# Reading a minibinder interface, one round at a time

The target is a bacterial DUF985 domain-containing protein, and the binder is an 84-residue miniprotein.

Target sequence: MSDADTTAGQIVARLGLEPHPEGGWYRETWRADAPSGTRAGATAIHFLLEAGQRSHWHRVDAAELWLWHAGHPLTLEMAPDEAGPVSRAVLGGNVLSGEAPQVLVPPGHWQAAAPIGGWTLVSCVVAPGFEFSGFELAPPDWSPRS

Starting binder sequence: QKTEAQEMYERFLDFLFKRLDRDVNYARNGKDDDPFFIPFTDKELDDFFDYLEKQIKSLFKNGNLSEEFFKKYMEKHKELEAMR

Co-folded model of the target and the binder:
């Protein structure tokens, strides 16, 4: 459980975020309507990473858009496959200093993230909507070639 | 003794089973304590049961899940399937 006396802990409580197994806190906030028996058109979550937490290497079978909201900037790493190369973007609010307020991860690309200097609050939108059947979590200590 | 990968995947499976349990209870009772909870559709729940079974078997085959936890999760899967 996050410490309720910190700013991050207060945000977790206010937004009703739950622990994510790879680290961080999340809550699905939207699942777009779709015809019965078909995949949702999109899903959205709030996602918070505290200082020292990370979203470990994983991939999904759909596009994922990361949108920065508050806190510190976040490094988002991506690779098209296990052979790399790894590319990096800094997600954040200081647009005039080169931070990107949003970053798209293409379908099937490996992705990992960690905040820089403190907690980070984002939304992650997956289109078409997130399904566990298209999700893969890499073993610990695994990473794509740089 | 457990490897780091076994520990990580056990936490992942615990997370998935917590979600499965929540959705099965919602499907039976039509409510959740959180009014903003977004339950799986019937199809999504079917797909999730299938995904979870395949995931447990694959992790065990690859050495990423102990025999003790394989039996635990397969039993839980069967229990929840029977409750739907």
């Amino acid at each position: 459980m996050s410490d309720a006396d910190t700013t991050a802990g207060q945000i977790v409580a206010r937004l009703g975020l739950e622990p994510h197994p790879e680290g961080g806190w999340y809550r699905e906030t939207w699942r777009a309507d779709a015809p019965s028996g078909t995949r949702a058109g999109a899903t959205a979550i709030h996602f918070l990473l505290e200082a020292g937490q990370r979203s470990h290497w994983h991939r999904v079978d759909a596009a994922e858009l990361w949108l920065w909201h508050a806190g510190h900037p976040l490094t988002l790493e991506m690779a098209p496959d296990e052979a790399g190369p790894v590319s990096r973007a800094v997600l954040g609010g200081n647009v005039l200093s080169g931070e990107a307020p949003q970053v798209l991860v293409p379908p099937g690309h490996w992705q990992a993230a960690a905040p820089i200097g403190g907690w980070t609050l984002v939304s992650c939108v997956v289109a078409p909507g997130f399904e566990f059947s298209g999700f893969e979590l890499a073993p610990p200590d695994w990473s794509p070639r740089s | 003794q457990k490897t780091e990968a076994q520990e990580m995947y056990e936490r992942f499976l615990d997370f998935l089973f917590k979600r499965l349990d929540r959705d099965v209870n919602y499907a039976r009772n039509g409510k959740d304590d959180d009014p903003f909870f977004i339950p799986f559709t019937d199809k999504e729940l079917d797909d999730f049961f299938d995904y979870l079974e395949k995931q447990i078997k694959s992790l065990f085959k690859n050495g990423n899940l102990s025999e003790e936890f394989f039996k635990k999760y397969m039993e839980k899967h069967k229990e929840l399937e029977a409750m739907r």

In the starting design, helix 1 lays Met8, Tyr9, Phe12, Phe15 and Leu16 across a nonpolar surface that includes target Pro21, Phe132, Phe135, Leu137 and Pro139. A binder loop rests Ile38 on a target strand, and helix 2 meets the target around Gly37, Arg31 and Phe132.

All structures and binding effects described here are computed, and none is measured. Each round is compared with the baseline, the best design up to that point. Substitutions are always in the binder, and target residues are labelled as such.

## Round 1: Arg11→Phe, Phe48→Met, Tyr51→Pro

Arg11 in helix 1 has no steady target contact. In helix 2, Phe48 lies against target Phe132, and Tyr51 against target Phe132 and Ser133. Together, the substitutions are predicted to be deleterious.

Phe11 reaches target Pro21 and Met48 keeps its predecessor's contact, but Pro51 only grazes target Ser133. Proline removes a ring and tends to disrupt helices, making it a plausible but unproven cause.

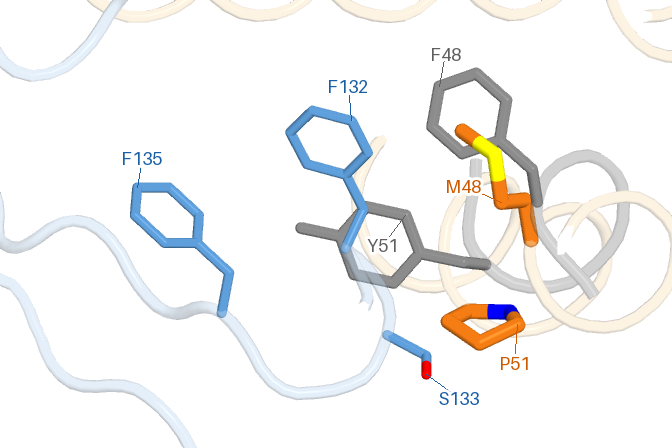
Tyr51→Pro and Phe48→Met beside target Phe132, Ser133 and Phe135, with old side chains gray, new ones orange and target residues blue. Only one of the repeated predictions is pictured each time, with dashes for its possible hydrogen bonds; the description keeps to bonds found in a majority of the models.

## Round 2: Leu16→Phe

Leu16 in helix 1 touches target Phe132. With phenylalanine here, predicted affinity decreases.

The ring adds contact with target Phe135, but binder Phe12 loses that same partner and binder Phe15 loses target Phe132. The larger side chain probably crowds its neighbours.

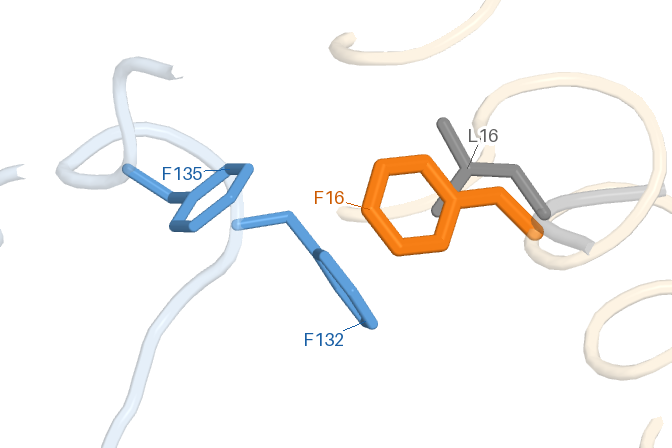
Leu16→Phe with target Phe132 and Phe135.

## Round 3: Glu4→Asp, Met8→Phe, Asn64→Tyr

In helix 1, Glu4 touches target Pro140 and sits near the like-charged target Asp141, while Met8 covers target Leu137, Pro139 and Pro140. Asn64, in a loop, has no lasting contact. The variant is predicted to bind more tightly and becomes the baseline.

Phe8 lies on target Leu137 and Pro140, Tyr64 takes up target Pro139, and the shorter Asp4 draws back from the target. Aromatic rings stack well on prolines, and charge repulsion may ease, but no single substitution can be credited.

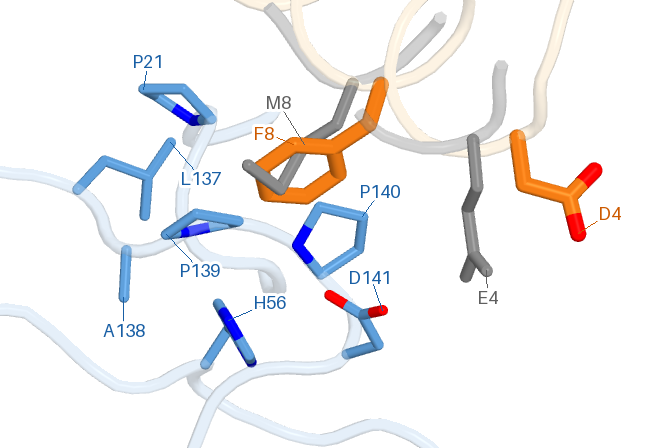
Met8→Phe and Glu4→Asp near target Leu137, Pro139, Pro140 and Asp141.

## Round 4: Ala5→Trp, Phe15→Met, Tyr64→Val

Ala5 in helix 1 touches target Pro140, Phe15 spans target Pro21, Tyr26 and Phe132, and Tyr64 rests on target Pro139. This set is predicted to destabilize the complex strongly.

Trp5 adds target Pro139, but Val64 lets go of it, and Met15 trades the target's aromatic rings for target Pro19. Binder Tyr9 also loses its hydrogen bond to the target Leu137 backbone. Lost ring packing and crowding by tryptophan could both contribute.

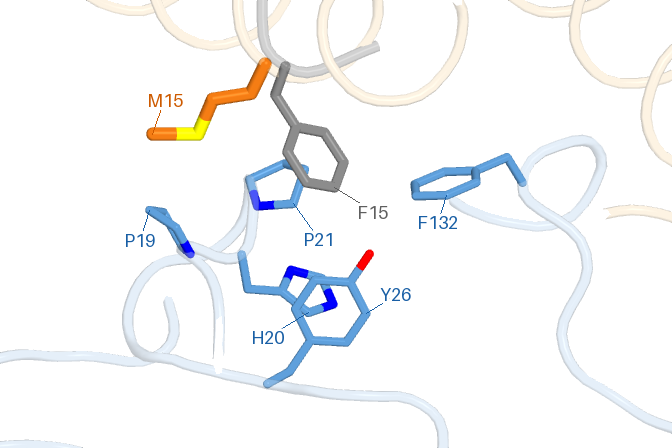
Phe15→Met among target Pro19, Pro21, Tyr26 and Phe132.

## Round 5: Lys43→Arg

Lys43 in helix 2 leans on target Gly37. Arginine is predicted to be beneficial and is carried forward.

Arg43 keeps that contact, hydrogen-bonds to the backbone of target Gly37 and Thr38, and forms a salt bridge with target Glu131. The charge is unchanged, so the gain likely comes from the guanidinium group's reach and its ability to engage several acceptors at once.

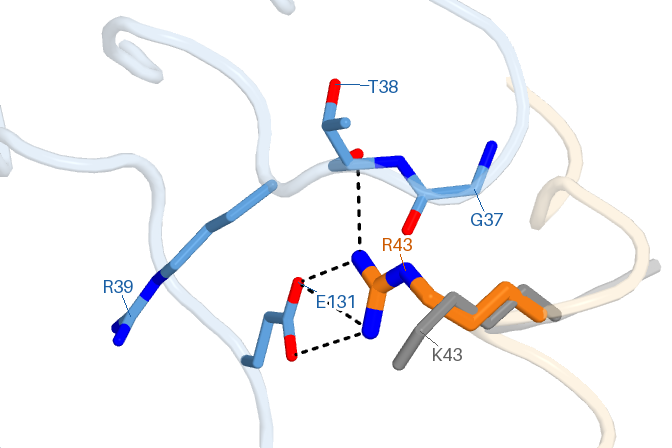
Lys43→Arg with target Gly37, Thr38, Arg39 and Glu131.

## Round 6: Tyr9→Phe, Phe15→Trp, Arg43→Tyr

Tyr9 lies on target Pro139 and bonds to the target Leu137 backbone. Phe15 sits against target Pro21, Tyr26 and Phe132, and Arg43 links target Gly37, Thr38 and Glu131. The combination is predicted to be neutral, so the baseline stays.

Phe9 keeps the packing without the hydrogen bond, while Trp15 keeps its partners and bonds to the target Pro19 backbone. Tyr43 lies along target Gly37 to Arg39 and hydrogen-bonds to target Glu131. Gains and losses may cancel.

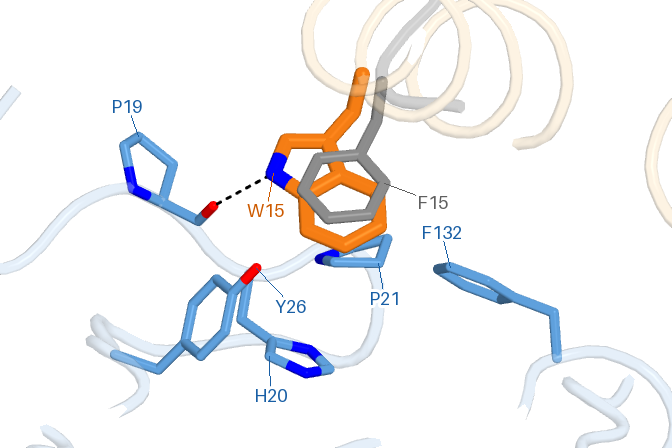
Phe15→Trp near target Pro19, Pro21, Tyr26 and Phe132.

## Round 7: Tyr9→His, Ile38→Tyr, Phe48→Met

Tyr9 engages target Leu137 and Pro139, Ile38 covers the target strand from Glu28 to Arg31, and Phe48 meets target Phe132. Predicted affinity decreases sharply.

All the new side chains retain their packing partners, and Tyr38 even bonds to the target Thr29 backbone. However, His9 lacks the backbone bond, and binder Arg22 loses its salt bridge to target Glu18. Binder Arg43 and Glu44 also give up contacts, suggesting a wider shift, perhaps from the bulk at position 38.

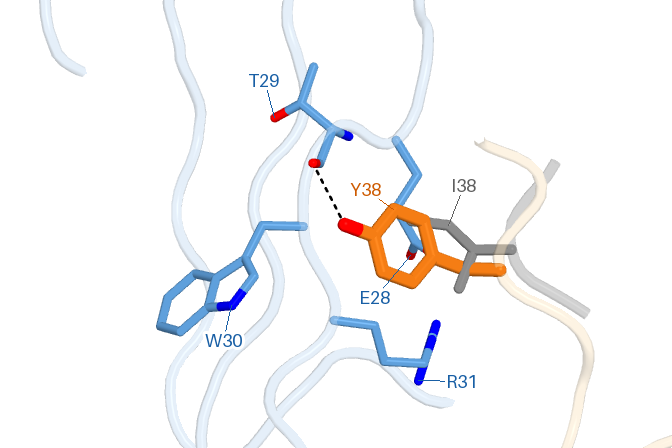
Ile38→Tyr against target Glu28, Thr29, Trp30 and Arg31.

## Round 8: Tyr9→Asn

Here Tyr9, with its hold on target Leu137 and Pro139, changes alone. The variant is predicted to bind more weakly.

Asn9 makes no steady target contact. It can donate hydrogen bonds but is probably too short to reach.

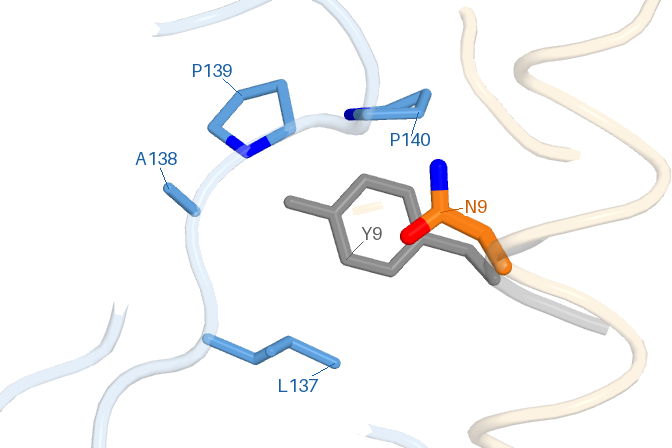
Tyr9→Asn beside target Leu137 to Pro140.

## Round 9: Phe37→Tyr

Binder Phe37, in a loop, only brushes target Arg27. The substitution is predicted to be neutral and is not kept.

Tyr37 makes the same glancing contact, and its hydroxyl apparently finds no target partner.

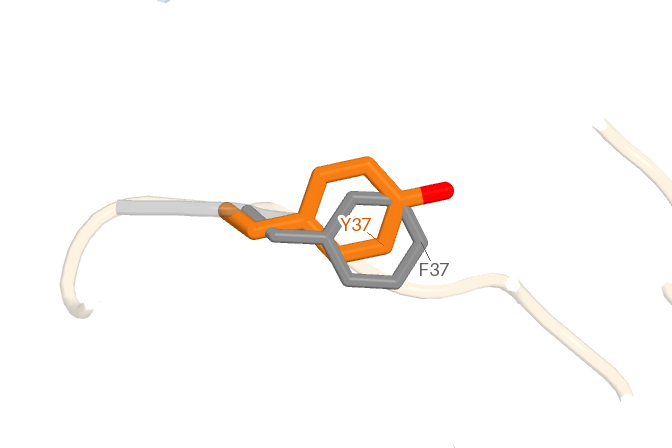
Phe37→Tyr, with no target residue close enough to be drawn.

## Round 10: Arg43→Gln

Arg43 bonds to the backbone of target Gly37 and Thr38 and pairs with target Glu131. Glutamine is predicted to destabilize the complex.

Gln43 holds none of these contacts. Since uncharged tyrosine still engages this site in round 6, insufficient reach may matter as well as lost charge.

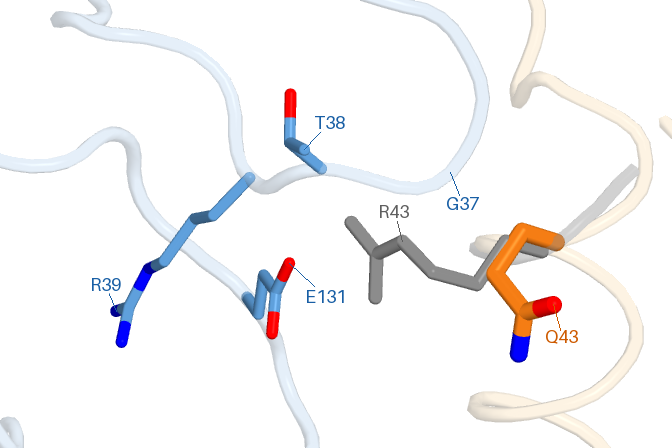
Arg43→Gln with target Gly37, Thr38, Arg39 and Glu131.

## Round 11: Phe12→Thr, Phe37→Asn, Tyr64→Phe

Phe12 nestles among target Pro21, Phe135 and Leu137, Phe37 skims target Arg27, and Tyr64 touches target Pro139. The set is predicted to be strongly deleterious.

Thr12 retains only target Pro21, Asn37 remains marginal, and Phe64 disengages. Binder Tyr9 loses its contacts too. Removing the central ring at position 12 may unseat helix 1, although that substitution is not tested alone.

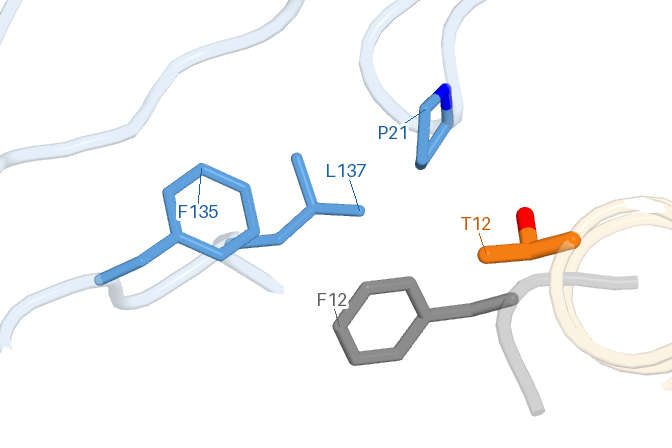
Phe12→Thr among target Pro21, Phe135 and Leu137.

## Round 12: Tyr51→Phe

In the baseline, Tyr51 lies against target Phe132 and Ser133 and hydrogen-bonds to the target Phe135 backbone. Predicted affinity is essentially unchanged, and tyrosine stays.

Phe51 keeps the packing and loses the bond, so the hydroxyl seems to add little.

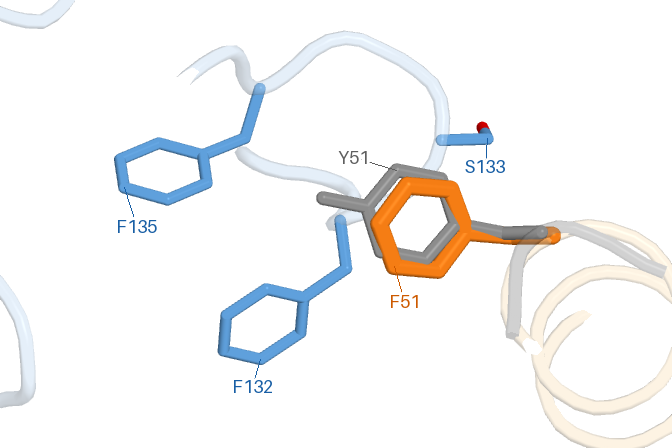
Tyr51→Phe beside target Phe132, Ser133 and Phe135.

## Round 13: Tyr9→Lys

Tyr9 offers a ring to target Pro139 and a hydroxyl to the target Leu137 backbone. With lysine, the design is predicted to bind more weakly.

Lys9 preserves the hydrogen bond but not the proline contact. The bond alone appears insufficient, at least from a flexible, charged side chain.

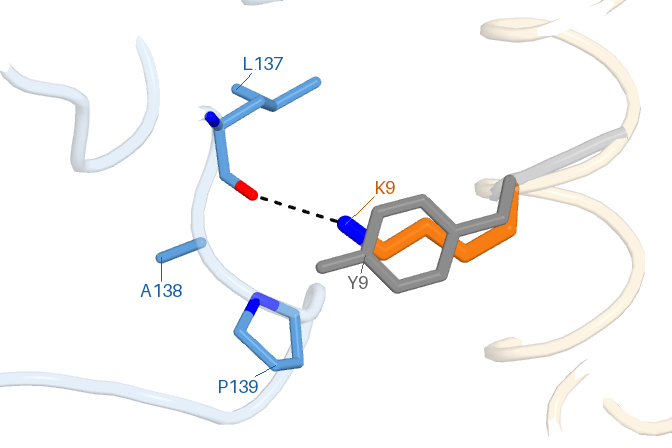
Tyr9→Lys with target Leu137, Ala138 and Pro139.

## Round 14: Asp4→Glu, Tyr9→Phe, Arg43→Tyr

Asp4 grazes target Pro140, Tyr9 holds target Leu137 and Pro139, and Arg43 bridges target Gly37, Thr38 and Glu131. The net effect is predicted to be neutral, and the baseline stands.

Glu4 again approaches target Asp141, so that repulsion may be minor. Phe9 and Tyr43 behave as in round 6, and binder Asp47 again gains bonds to the backbone of target Phe132 and Ser133, possibly offsetting the losses.

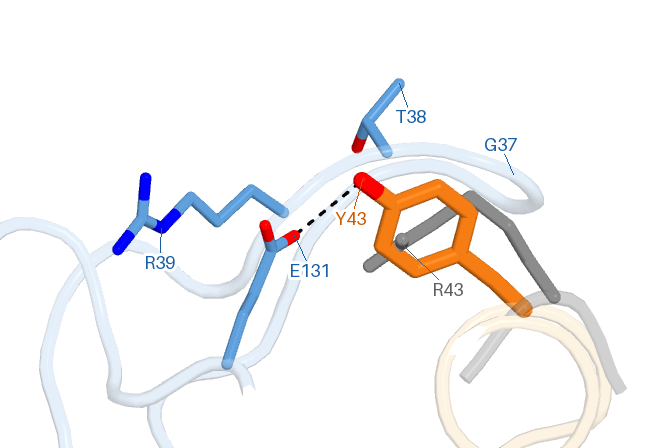
Arg43→Tyr along target Gly37, Thr38, Arg39 and Glu131.

## Round 15: Asp42→Glu

Asp42 in helix 2 has no persistent target contact. The predicted effect is neutral, and aspartate is retained.

Glu42 makes no steady contact either, which likely explains why the extra length matters little.

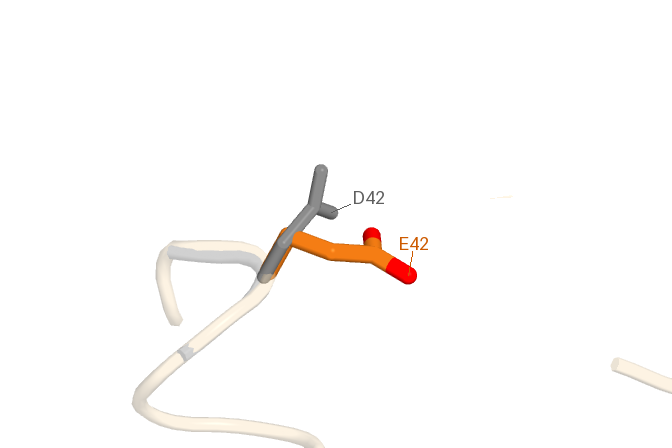
Asp42→Glu, with no target residue near enough to be shown.

## Round 16: Tyr9→Ala

Alanine replaces the Tyr9 side chain that meets target Leu137 and Pro139. Predicted affinity decreases.

Ala9 reaches neither residue. Like asparagine and lysine, it leaves target Pro139 without a partner from this position, which suggests that the packing matters.

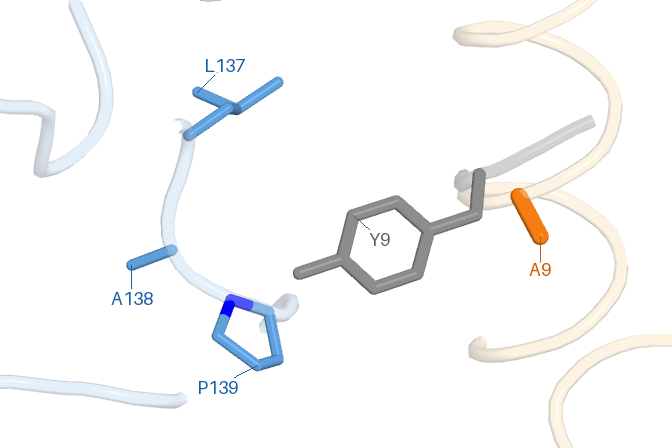
Tyr9→Ala beside target Leu137, Ala138 and Pro139.

## The resulting design

The best design is the round 5 variant, carrying Glu4→Asp, Met8→Phe, Lys43→Arg and Asn64→Tyr. It is predicted to bind much more tightly than the start, and its interface is modelled with confidence.

Final binder sequence: QKTDAQEFYERFLDFLFKRLDRDVNYARNGKDDDPFFIPFTDRELDDFFDYLEKQIKSLFKNGYLSEEFFKKYMEKHKELEAMR

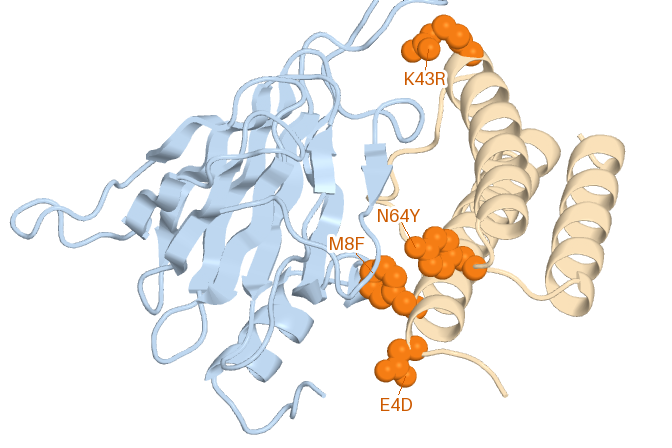
The whole final complex, with the target pale blue, the binder pale orange and side chains that differ from the start as orange spheres.

## What this target wants from a binder

The predictions favor aromatic packing along helix 1. Binder position 9 prefers tyrosine against target Pro139, with phenylalanine tolerated in combinations. Rings at binder positions 8, 12 and 15, together with Tyr64, cover the target's prolines and neighbouring nonpolar residues, though the evidence for them comes from grouped substitutions. Position 16 does better with leucine than with phenylalanine.

In helix 2, the predictions favor arginine at position 43, reaching target Glu131 and the nearby loop backbone, with tyrosine a possible alternative. Either tyrosine or phenylalanine serves at position 51. The conservative changes at binder positions 37 and 42 make little difference.

The predictions argue against alanine, asparagine or lysine at position 9, glutamine at 43 and extra bulk at 16. Less certainly, they discourage Trp5, Thr12, Met15, Tyr38, Met48, Pro51 and Val64 in the binder, all seen only in unfavorable combinations. A new contact is worth having only if the surrounding ones survive it.